The site on flagellin N-methylase from Desulfuromonadales posed a problem of mixed chemistry. Its helices and loops placed acidic and basic side chains among aromatic and aliphatic ones, so a binder had to cover greasy surface while finding partners for the polar groups it took out of water. Here that binder was a nanobody (VHH).

Target sequence: MEDRQIWRRAKEAAEANYDRLSPATRARLDCLLELIMGLKEELFQLSSAAGSAHICRECGGRCCLNGKYHVSVLDLVAYRSAGVAPVMPDFDKAPLCPYGGAEGCLMPPRFRSLTCLIFNCELVDDRMEPCSRDRFNVCERELRGAVAMADDLLACRAGRALMLSCDG

Starting nanobody: QVQLQESGGGLVQAGGSLRLSCAASGSTYRLYRMDWDRQAPGKQRELVATINDLGLTDYADSVKGRFTISRDNAKNTVYLQMNSLKPEDTAVYYCNAFFLNPRGRLRHYWGQGTQVTVSS

Computed backbone of the complex, before any changes:
């Protein structure tokens, strides 16, 4: 109950911050978000090649670490930029991730948090081939840079956890 | 290389309290998250409480309001304060921890477990 209310307020605030941007700044942010979403898709594909989809089904969401606090203001803004309704969290799953489902994460890869895409559980990490790991590291570095630039454009704490963004 | 040592289990009457401790040693980097799981005989292991490196906590509904997870970073130790214990809390309680290596990769370790028995 309390978490649902916090989430709703934080979602509305994130959307309002995006909506108040000048058209020029918003256009720049939208382009940067397209890059961010593409990098997120690539990180997902590299993890998927290491078997992440099967591993996540077998563990029942155990490998989703703190998704409640990993989803950021910027992640919410990405949904709005793309015109896509955000995935609704289920806080009744606590202490497990509210965005987890029977088949794994309910969030499309392009909207997942940076942390969720780079923090591989040991089962996925141990199966990643060396060349894939090298590409993963490059994509991670580029994604962090792009997120930092997006944070600057929003002129707020866009990388801050959504659930903590309205505490001041 | 990481060892987790639980303590504080035992026998207690319903309505009583226990405090479990889990000390981590042998770590070469950062303790990211510590969880308490429990497993009653013939039942699946259940995640009960979690605390992350920012001190943020979450609990299973069955223990919310009765159990409190906390950490002492100076001692590299995590605690589970269990109040208002019920017979259905009887289980082996397992500490488990996630460590980040310098490259941001997670490693997951389990303790050996400590028995908690709550009698009527």

Every structure and binding outcome described here was computed, and none was measured. Residues are numbered sequentially along each chain, not by an antibody scheme. Each trial mutated the best nanobody so far, called the parent.

## Trial 1: L56W

The binder's L56, in CDR2, lay against target Y69 and L164. For L56W, the computation gave weaker binding than for the parent. The variant could not be placed reliably on the target, so its contacts were unknown. The indole may have been too bulky for the space that leucine occupied.

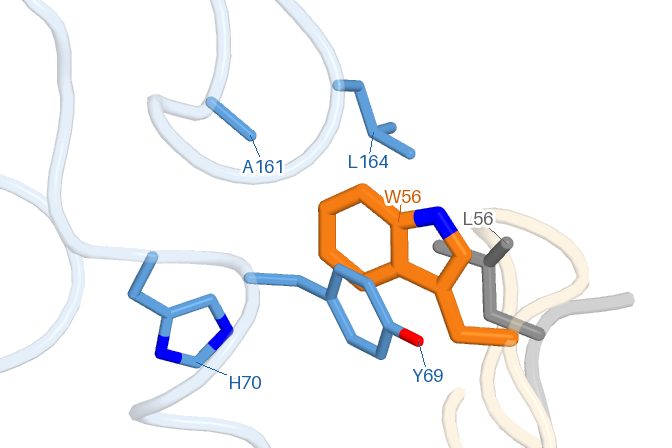
L56W is laid onto the parent's pose, with the old side chain gray, the new one orange, and target Y69, H70, A161 and L164 blue. Only one of the repeated predictions is pictured each time, with dashes for its possible hydrogen bonds; the text counts only contacts that most of the models share.

## Trial 2: R107K

R107K exchanged one cation for another in CDR3, where the arginine rested against target E122. Predicted affinity was neither clearly raised nor lowered, and the parent was kept. The lysine stayed against E122 and formed a salt bridge with it, suggesting that either long, positive side chain suited this acidic neighbor.

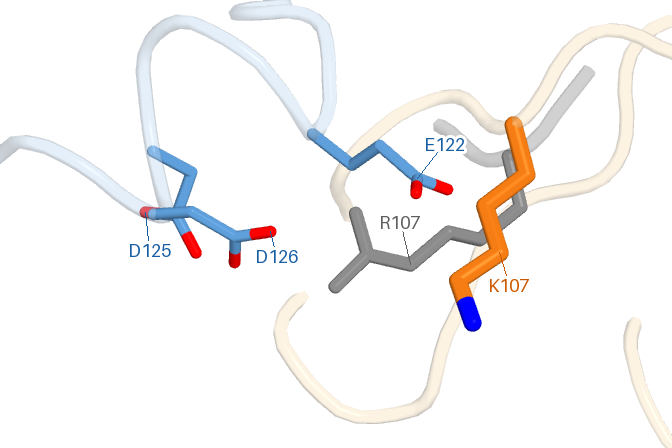
R107K is shown with target E122, D125 and D126.

## Trial 3: L56T

L56T put a small polar residue in place of the leucine that touched target Y69 and L164. When evaluated, it hurt predicted binding badly. No trustworthy pose emerged, but threonine plausibly offered too little nonpolar reach. Taken with the tryptophan result, this pointed to a preference for a medium-sized hydrophobic side chain.

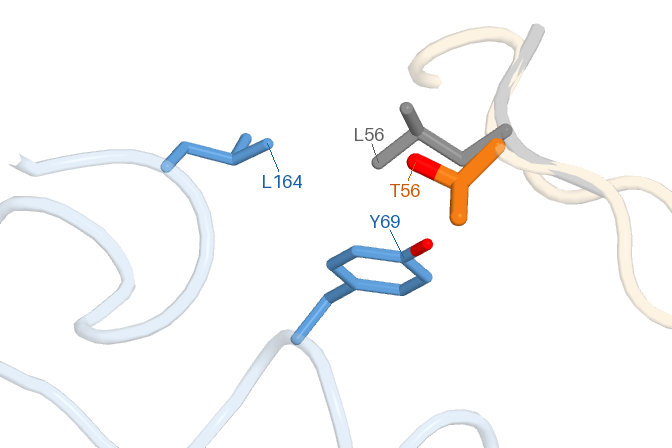
L56T is overlaid on the parent's pose beside target Y69 and L164.

## Trial 4: R33N

In CDR1, the binder's R33 leaned on target L65. With R33N made, the nanobody was expected to bind better, and it became the parent. The asparagine hydrogen-bonded to target N66, although binder D61 now sat near the like-charged target D92. A short, neutral amide probably fitted this polar spot better, and it also removed a positive charge from the neighborhood of target R62.

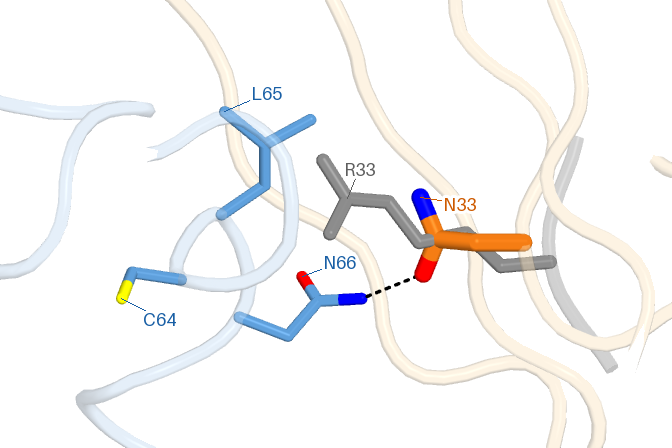
R33N is shown with target C64, L65 and N66.

## Trial 5: F98Y/G104N

F98Y/G104N changed CDR3, where F98 packed against target R62 and C63, and G104 only grazed target I118 and F119. Computed binding was tighter, and both mutations were carried forward.

The tyrosine hydrogen-bonded to target R62 and lay against target L65, while N104 remained at the fringe. Binder N33 gained contact with L65, whereas binder L47, N101 and L106 lost their packing against target L65, E122 and C63, respectively. The added hydroxyl was an attractive explanation, but this trial could not separate the two mutations.

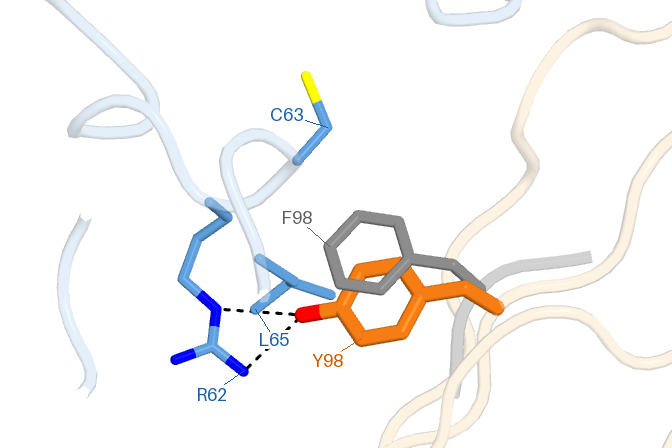
F98Y is shown with target R62, C63 and L65.

## Trial 6: I51L/Y98H/R107K

I51L/Y98H/R107K altered a CDR2 isoleucine that brushed target N66, the tyrosine engaging target R62 and L65, and the arginine now salt-bridged to target E122. Relative to the parent, predicted affinity was lowered.

The binder's L51 and K107 behaved like their predecessors. H98 touched target R62 but lacked the hydrogen bond and the L65 contact. Binder N33 also left L65, while binder L47 and L106 regained target L65 and C63. Since R107K alone had been neutral, the shorter histidine was the likeliest cause, though I51L was not excluded.

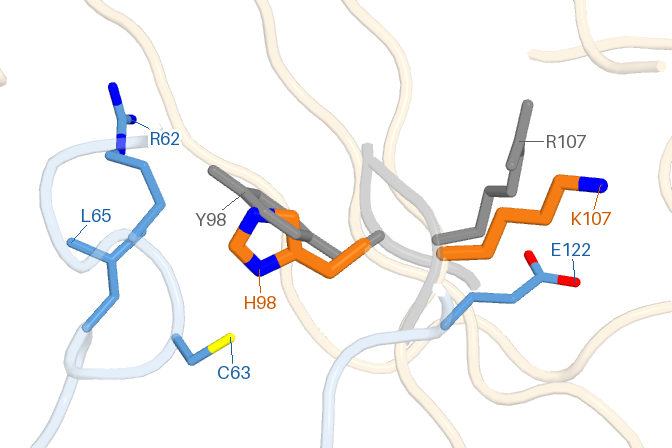
Y98H and R107K are shown with target R62, C63, L65 and E122.

## Trial 7: N33R

N33R restored the original arginine where the parent's asparagine packed against target L65. The reversal hurt modelled binding. R33 still touched L65 and hydrogen-bonded to the backbone of target R62, but it brought its charge close to that arginine's. Binder N96 gained a hydrogen bond to R62, binder Y98 shifted its packing from L65 to R62, and binder D58 lost packing against target K68. Repulsion and crowding probably outweighed the new bonds, in agreement with trial 4.

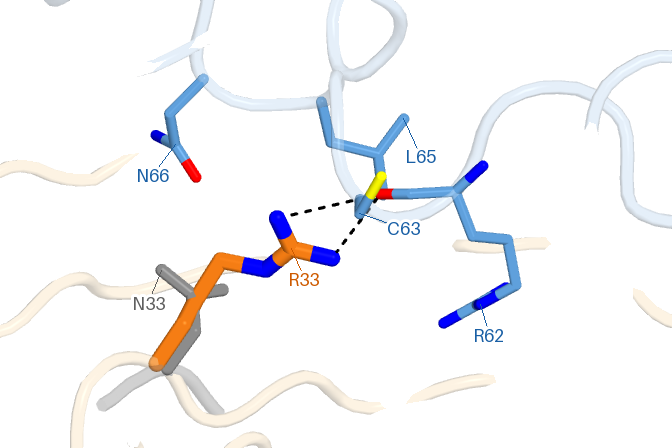
N33R is shown with target R62, C63, L65 and N66.

## Trial 8: R105Y

In CDR3, R105 formed salt bridges with target D125 and E140, hydrogen-bonded to the backbone of target I118, and lay along target N120, D125 and F136. With R105Y, the nanobody was predicted to bind far worse. The tyrosine engaged only D125, through packing and a hydrogen bond. Elsewhere, binder N52 met target N66, and binder D58 stopped packing against target K68. A neutral ring apparently could not replace a flexible cation between acidic groups.

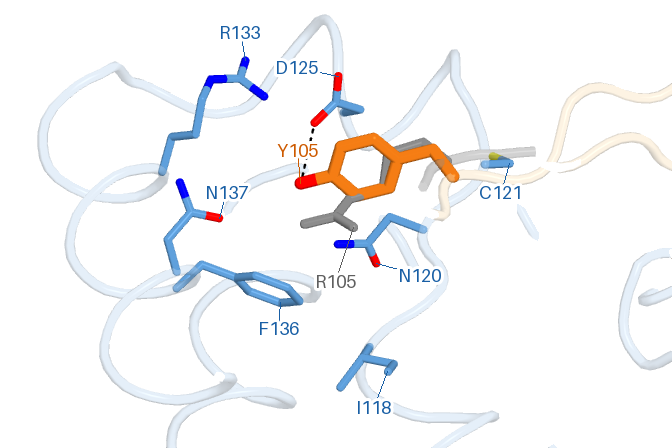
R105Y is shown with target I118, N120, D125, F136 and nearby residues.

## Trial 9: Y32A/Y59S

Y32A/Y59S removed two binder rings: Y32 in CDR1 rested on target F119, and Y59 in CDR2 skimmed target A94 and P95. The computation returned much weaker binding. A32 held no lasting contact, while S59 remained as peripheral as before. Binder Y98 gained target C63 but lost its hydrogen bond to target R62, and binder D58 lost packing against target K68. Losing the aromatic contact with F119 seemed the main cost, although neither mutation was tested alone.

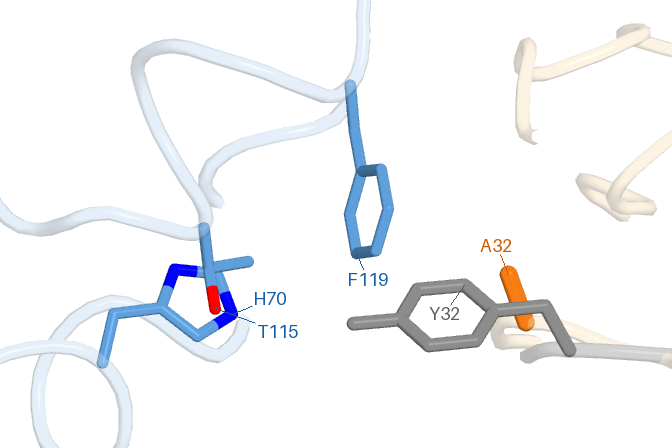
Y32A is shown with target H70, T115 and F119.

## Trial 10: D58E/L106I

D58E/L106I combined two conservative changes. In CDR2, D58 was salt-bridged to target K68 and packed against it and target P95, near the like-charged target D3. In CDR3, L106 made backbone-to-backbone hydrogen bonds with target N120 and E122. Predicted affinity stayed about level, so the parent stood.

Both new residues preserved those contacts, with E58 adding a hydrogen bond to target Y69 and I106 reaching target F119. Target N66 gained hydrogen bonds from binder Y32 and N33 and contact with binder N52, but lost its bond to binder T50. Binder L56 also left target L164, so gains and losses may have cancelled.

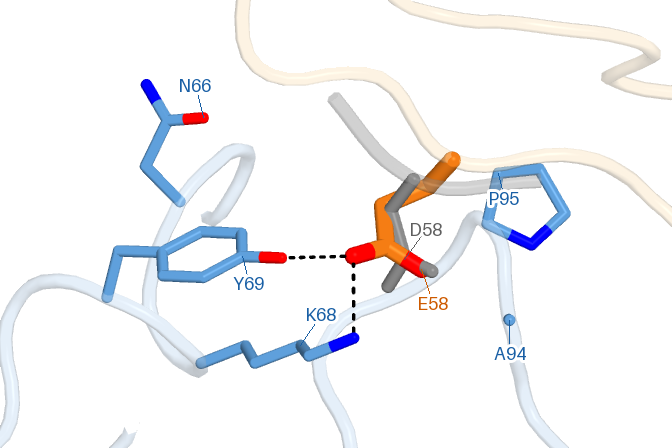
D58E is shown with target N66, K68, Y69, A94 and P95.

## Trial 11: H108E

H108E placed an acid at a CDR3 position that had no persistent contact with the target. On evaluation, it hurt predicted binding severely. Yet the glutamate formed a salt bridge with target R62, and the only loss was binder D58's packing against target K68. These contacts did not explain the size of the drop. One possibility was that the extra acid competed with binder D35 and D37, which already paired with R62.

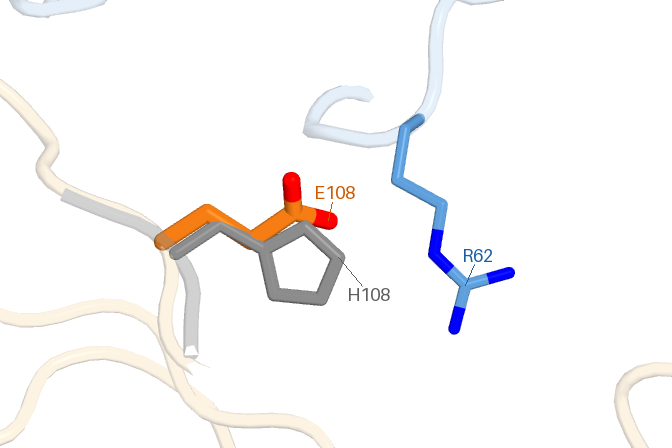
H108E is shown with target R62.

## Trial 12: T57A/D58E/L106I

T57A/D58E/L106I repeated the changes of trial 10, beside target K68 and N120, and also trimmed a CDR2 threonine that lightly touched target N66, K68 and Y69. This nanobody was expected to bind about as well as the parent and was not kept.

A57 had no stable contact, E58 again bonded to target Y69, and I106 lay against target C63 and F119. The exchange of hydrogen bonds at target N66 and the loss at target L164 recurred, and binder L47 met target R62. The threonine appeared to contribute little.

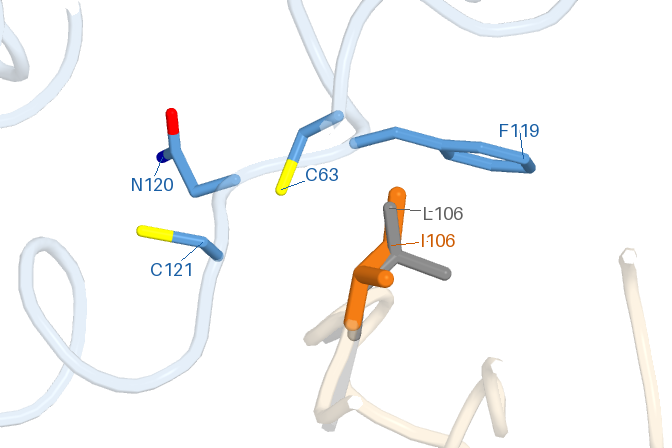
L106I is shown with target C63, F119, N120 and C121.

## Trial 13: Y98F/L106T

Y98F/L106T changed the tyrosine that engaged target R62 and L65 and the leucine whose backbone paired with target N120 and E122. Computed binding was weaker. F98 merely packed against R62, and T106 kept the backbone bond to E122 but not to N120. Binder N33 traded target L65 for a hydrogen bond to target N66, while binder D35 and L47 picked up L65. Each mutated position had lost hydrogen bonding, so either could have been responsible.

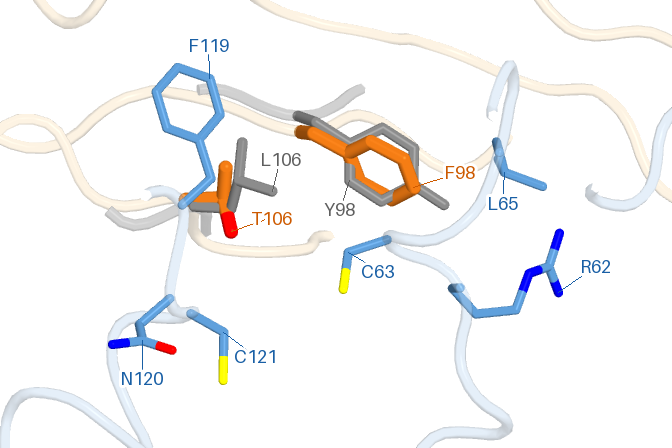
Y98F and L106T are shown with target R62, C63, L65, F119, N120 and C121.

## Trial 14: Y59D/R105W

Y59D/R105W replaced a tyrosine at the edge of target A94 and P95 and the arginine bridging target D125 and E140. Relative to the parent, modelled affinity fell steeply. No dependable pose was available for reading contacts. Losing the cation at binder position 105 would fit trial 8, though the new aspartate might also have contributed.

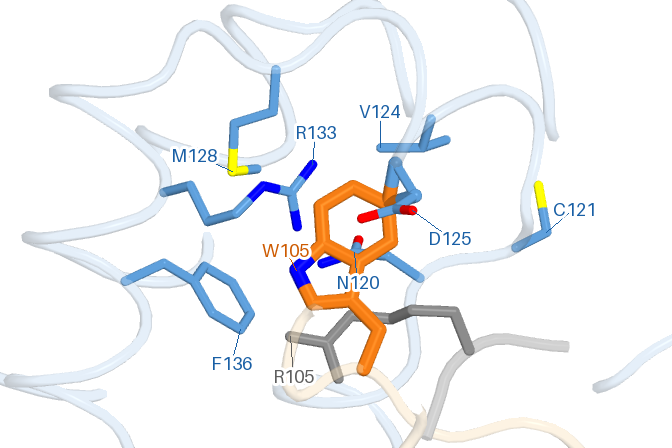
R105W is shown with target N120, D125, R133, F136 and nearby residues.

## Trial 15: R107K/H108D

R107K/H108D altered the arginine paired with target E122 and the neighboring histidine, which had no regular target partner. The combination greatly hurt predicted binding and left the nanobody's placement uncertain. Because lysine had been tolerated in trial 2 and an acid at binder position 108 had been costly in trial 11, the aspartate was the more probable cause.

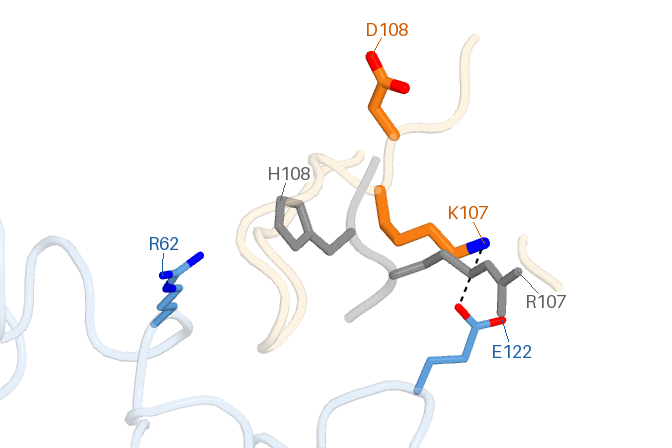
R107K and H108D are shown with target R62 and E122.

## Trial 16: Y29N/D58E/L106I

In CDR1, Y29 had no sustained contact with the target, while binder D58 paired with target K68 and binder L106 with the backbone of target N120 and E122. With Y29N/D58E/L106I made, the nanobody was predicted to bind better, and it became the parent.

N29 likewise found no steady partner. E58 bonded to target Y69, and I106 packed against target C63 and F119. Binder Y32 and N33 again replaced T50 in bonding to target N66, and binder L56 left target L164. Since D58E/L106I had been neutral on the same parent, Y29N seemed to tip the balance in this combination. The contacts did not show how, although an effect on loop shape was conceivable.

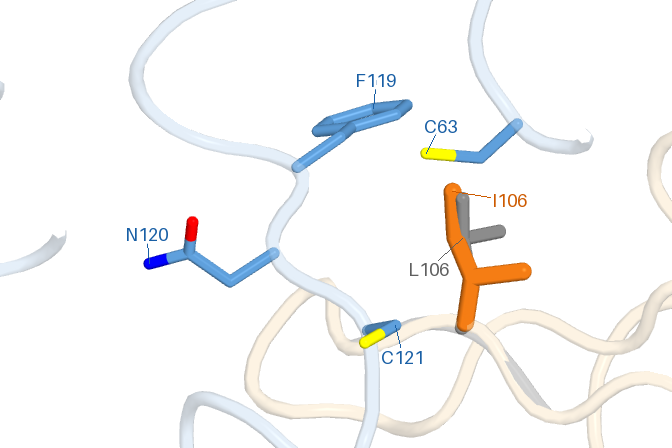
L106I is shown among target C63, F119, N120 and C121.

## Trial 17: Y98F

Y98F removed only the hydroxyl from a residue that hydrogen-bonded to target R62 and packed against target R62 and L65. The computed result was weaker binding. The phenylalanine still touched R62 but lost the hydrogen bond and the L65 contact. This isolated what trials 5, 6 and 13 had suggested: the hydroxyl mattered, probably by both bonding to the arginine and positioning the ring.

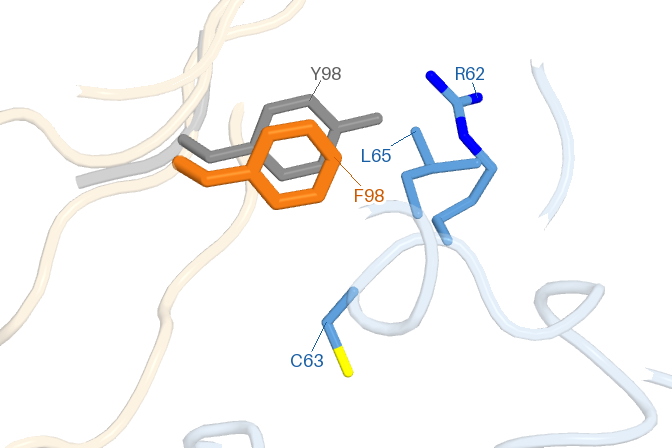
Y98F is shown with target R62, C63 and L65.

## Trial 18: D35G

D35G deleted a CDR1 side chain that formed a salt bridge with target R62. Against the parent, predicted affinity was sharply lowered. The glycine made no lasting contact, and new packing between binder T50 and target L65 did not compensate. The lost charge pair was the likely reason, though glycine may also have loosened the local structure.

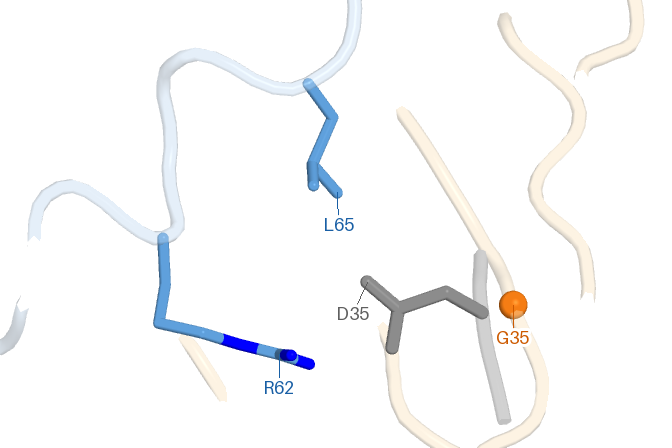
D35G is shown with target R62 and L65.

## The resulting design and its lessons

The best design overall came from trial 16 and carried Y29N/R33N/D58E/F98Y/G104N/L106I. It was predicted to bind far better than the starting nanobody, with moderate confidence in the modelled interface.

Final nanobody: QVQLQESGGGLVQAGGSLRLSCAASGSTNRLYNMDWDRQAPGKQRELVATINDLGLTEYADSVKGRFTISRDNAKNTVYLQMNSLKPEDTAVYYCNAYFLNPRNRIRHYWGQGTQVTVSS

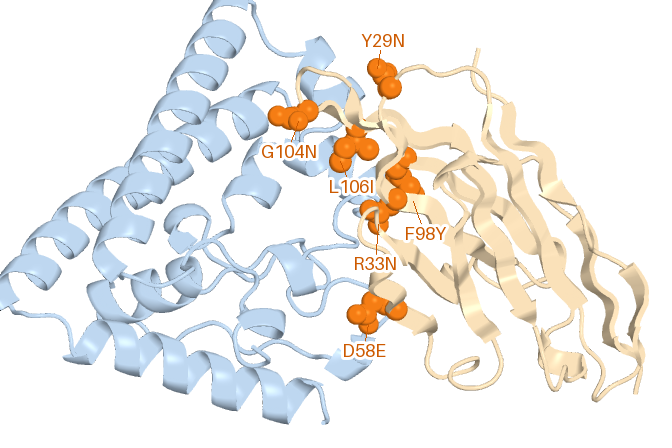
The whole final complex is shown with the target pale blue, the binder pale orange, and side chains that differ from the start as orange spheres.

The predictions favored a binder that met target R62 with an acid at position 35 and a tyrosine at 98, accompanied by the untested framework residues D37 and W110. They also favored a short, neutral amide at binder position 33 near target N66, a leucine-sized hydrophobe at 56 against target Y69, and arginine at 105 beside target D125. An aromatic ring at binder position 32, against target F119, probably mattered too.

There was more freedom elsewhere in the binder. Arginine or lysine served at 107, and glutamate at 58 together with isoleucine at 106 did about as well as aspartate with leucine, preserving both the salt bridge to target K68 and the backbone pairing with target N120 and E122. Asparagine at 29 appeared helpful in that company, while the value of asparagine at 104 was never isolated.

The predictions argued against arginine at binder position 33, tryptophan or threonine at 56, aromatic replacements at 105, and stripping the acid from 35 or the hydroxyl from 98. They also strongly disfavored an acid at 108, even when it made a new salt bridge to the target.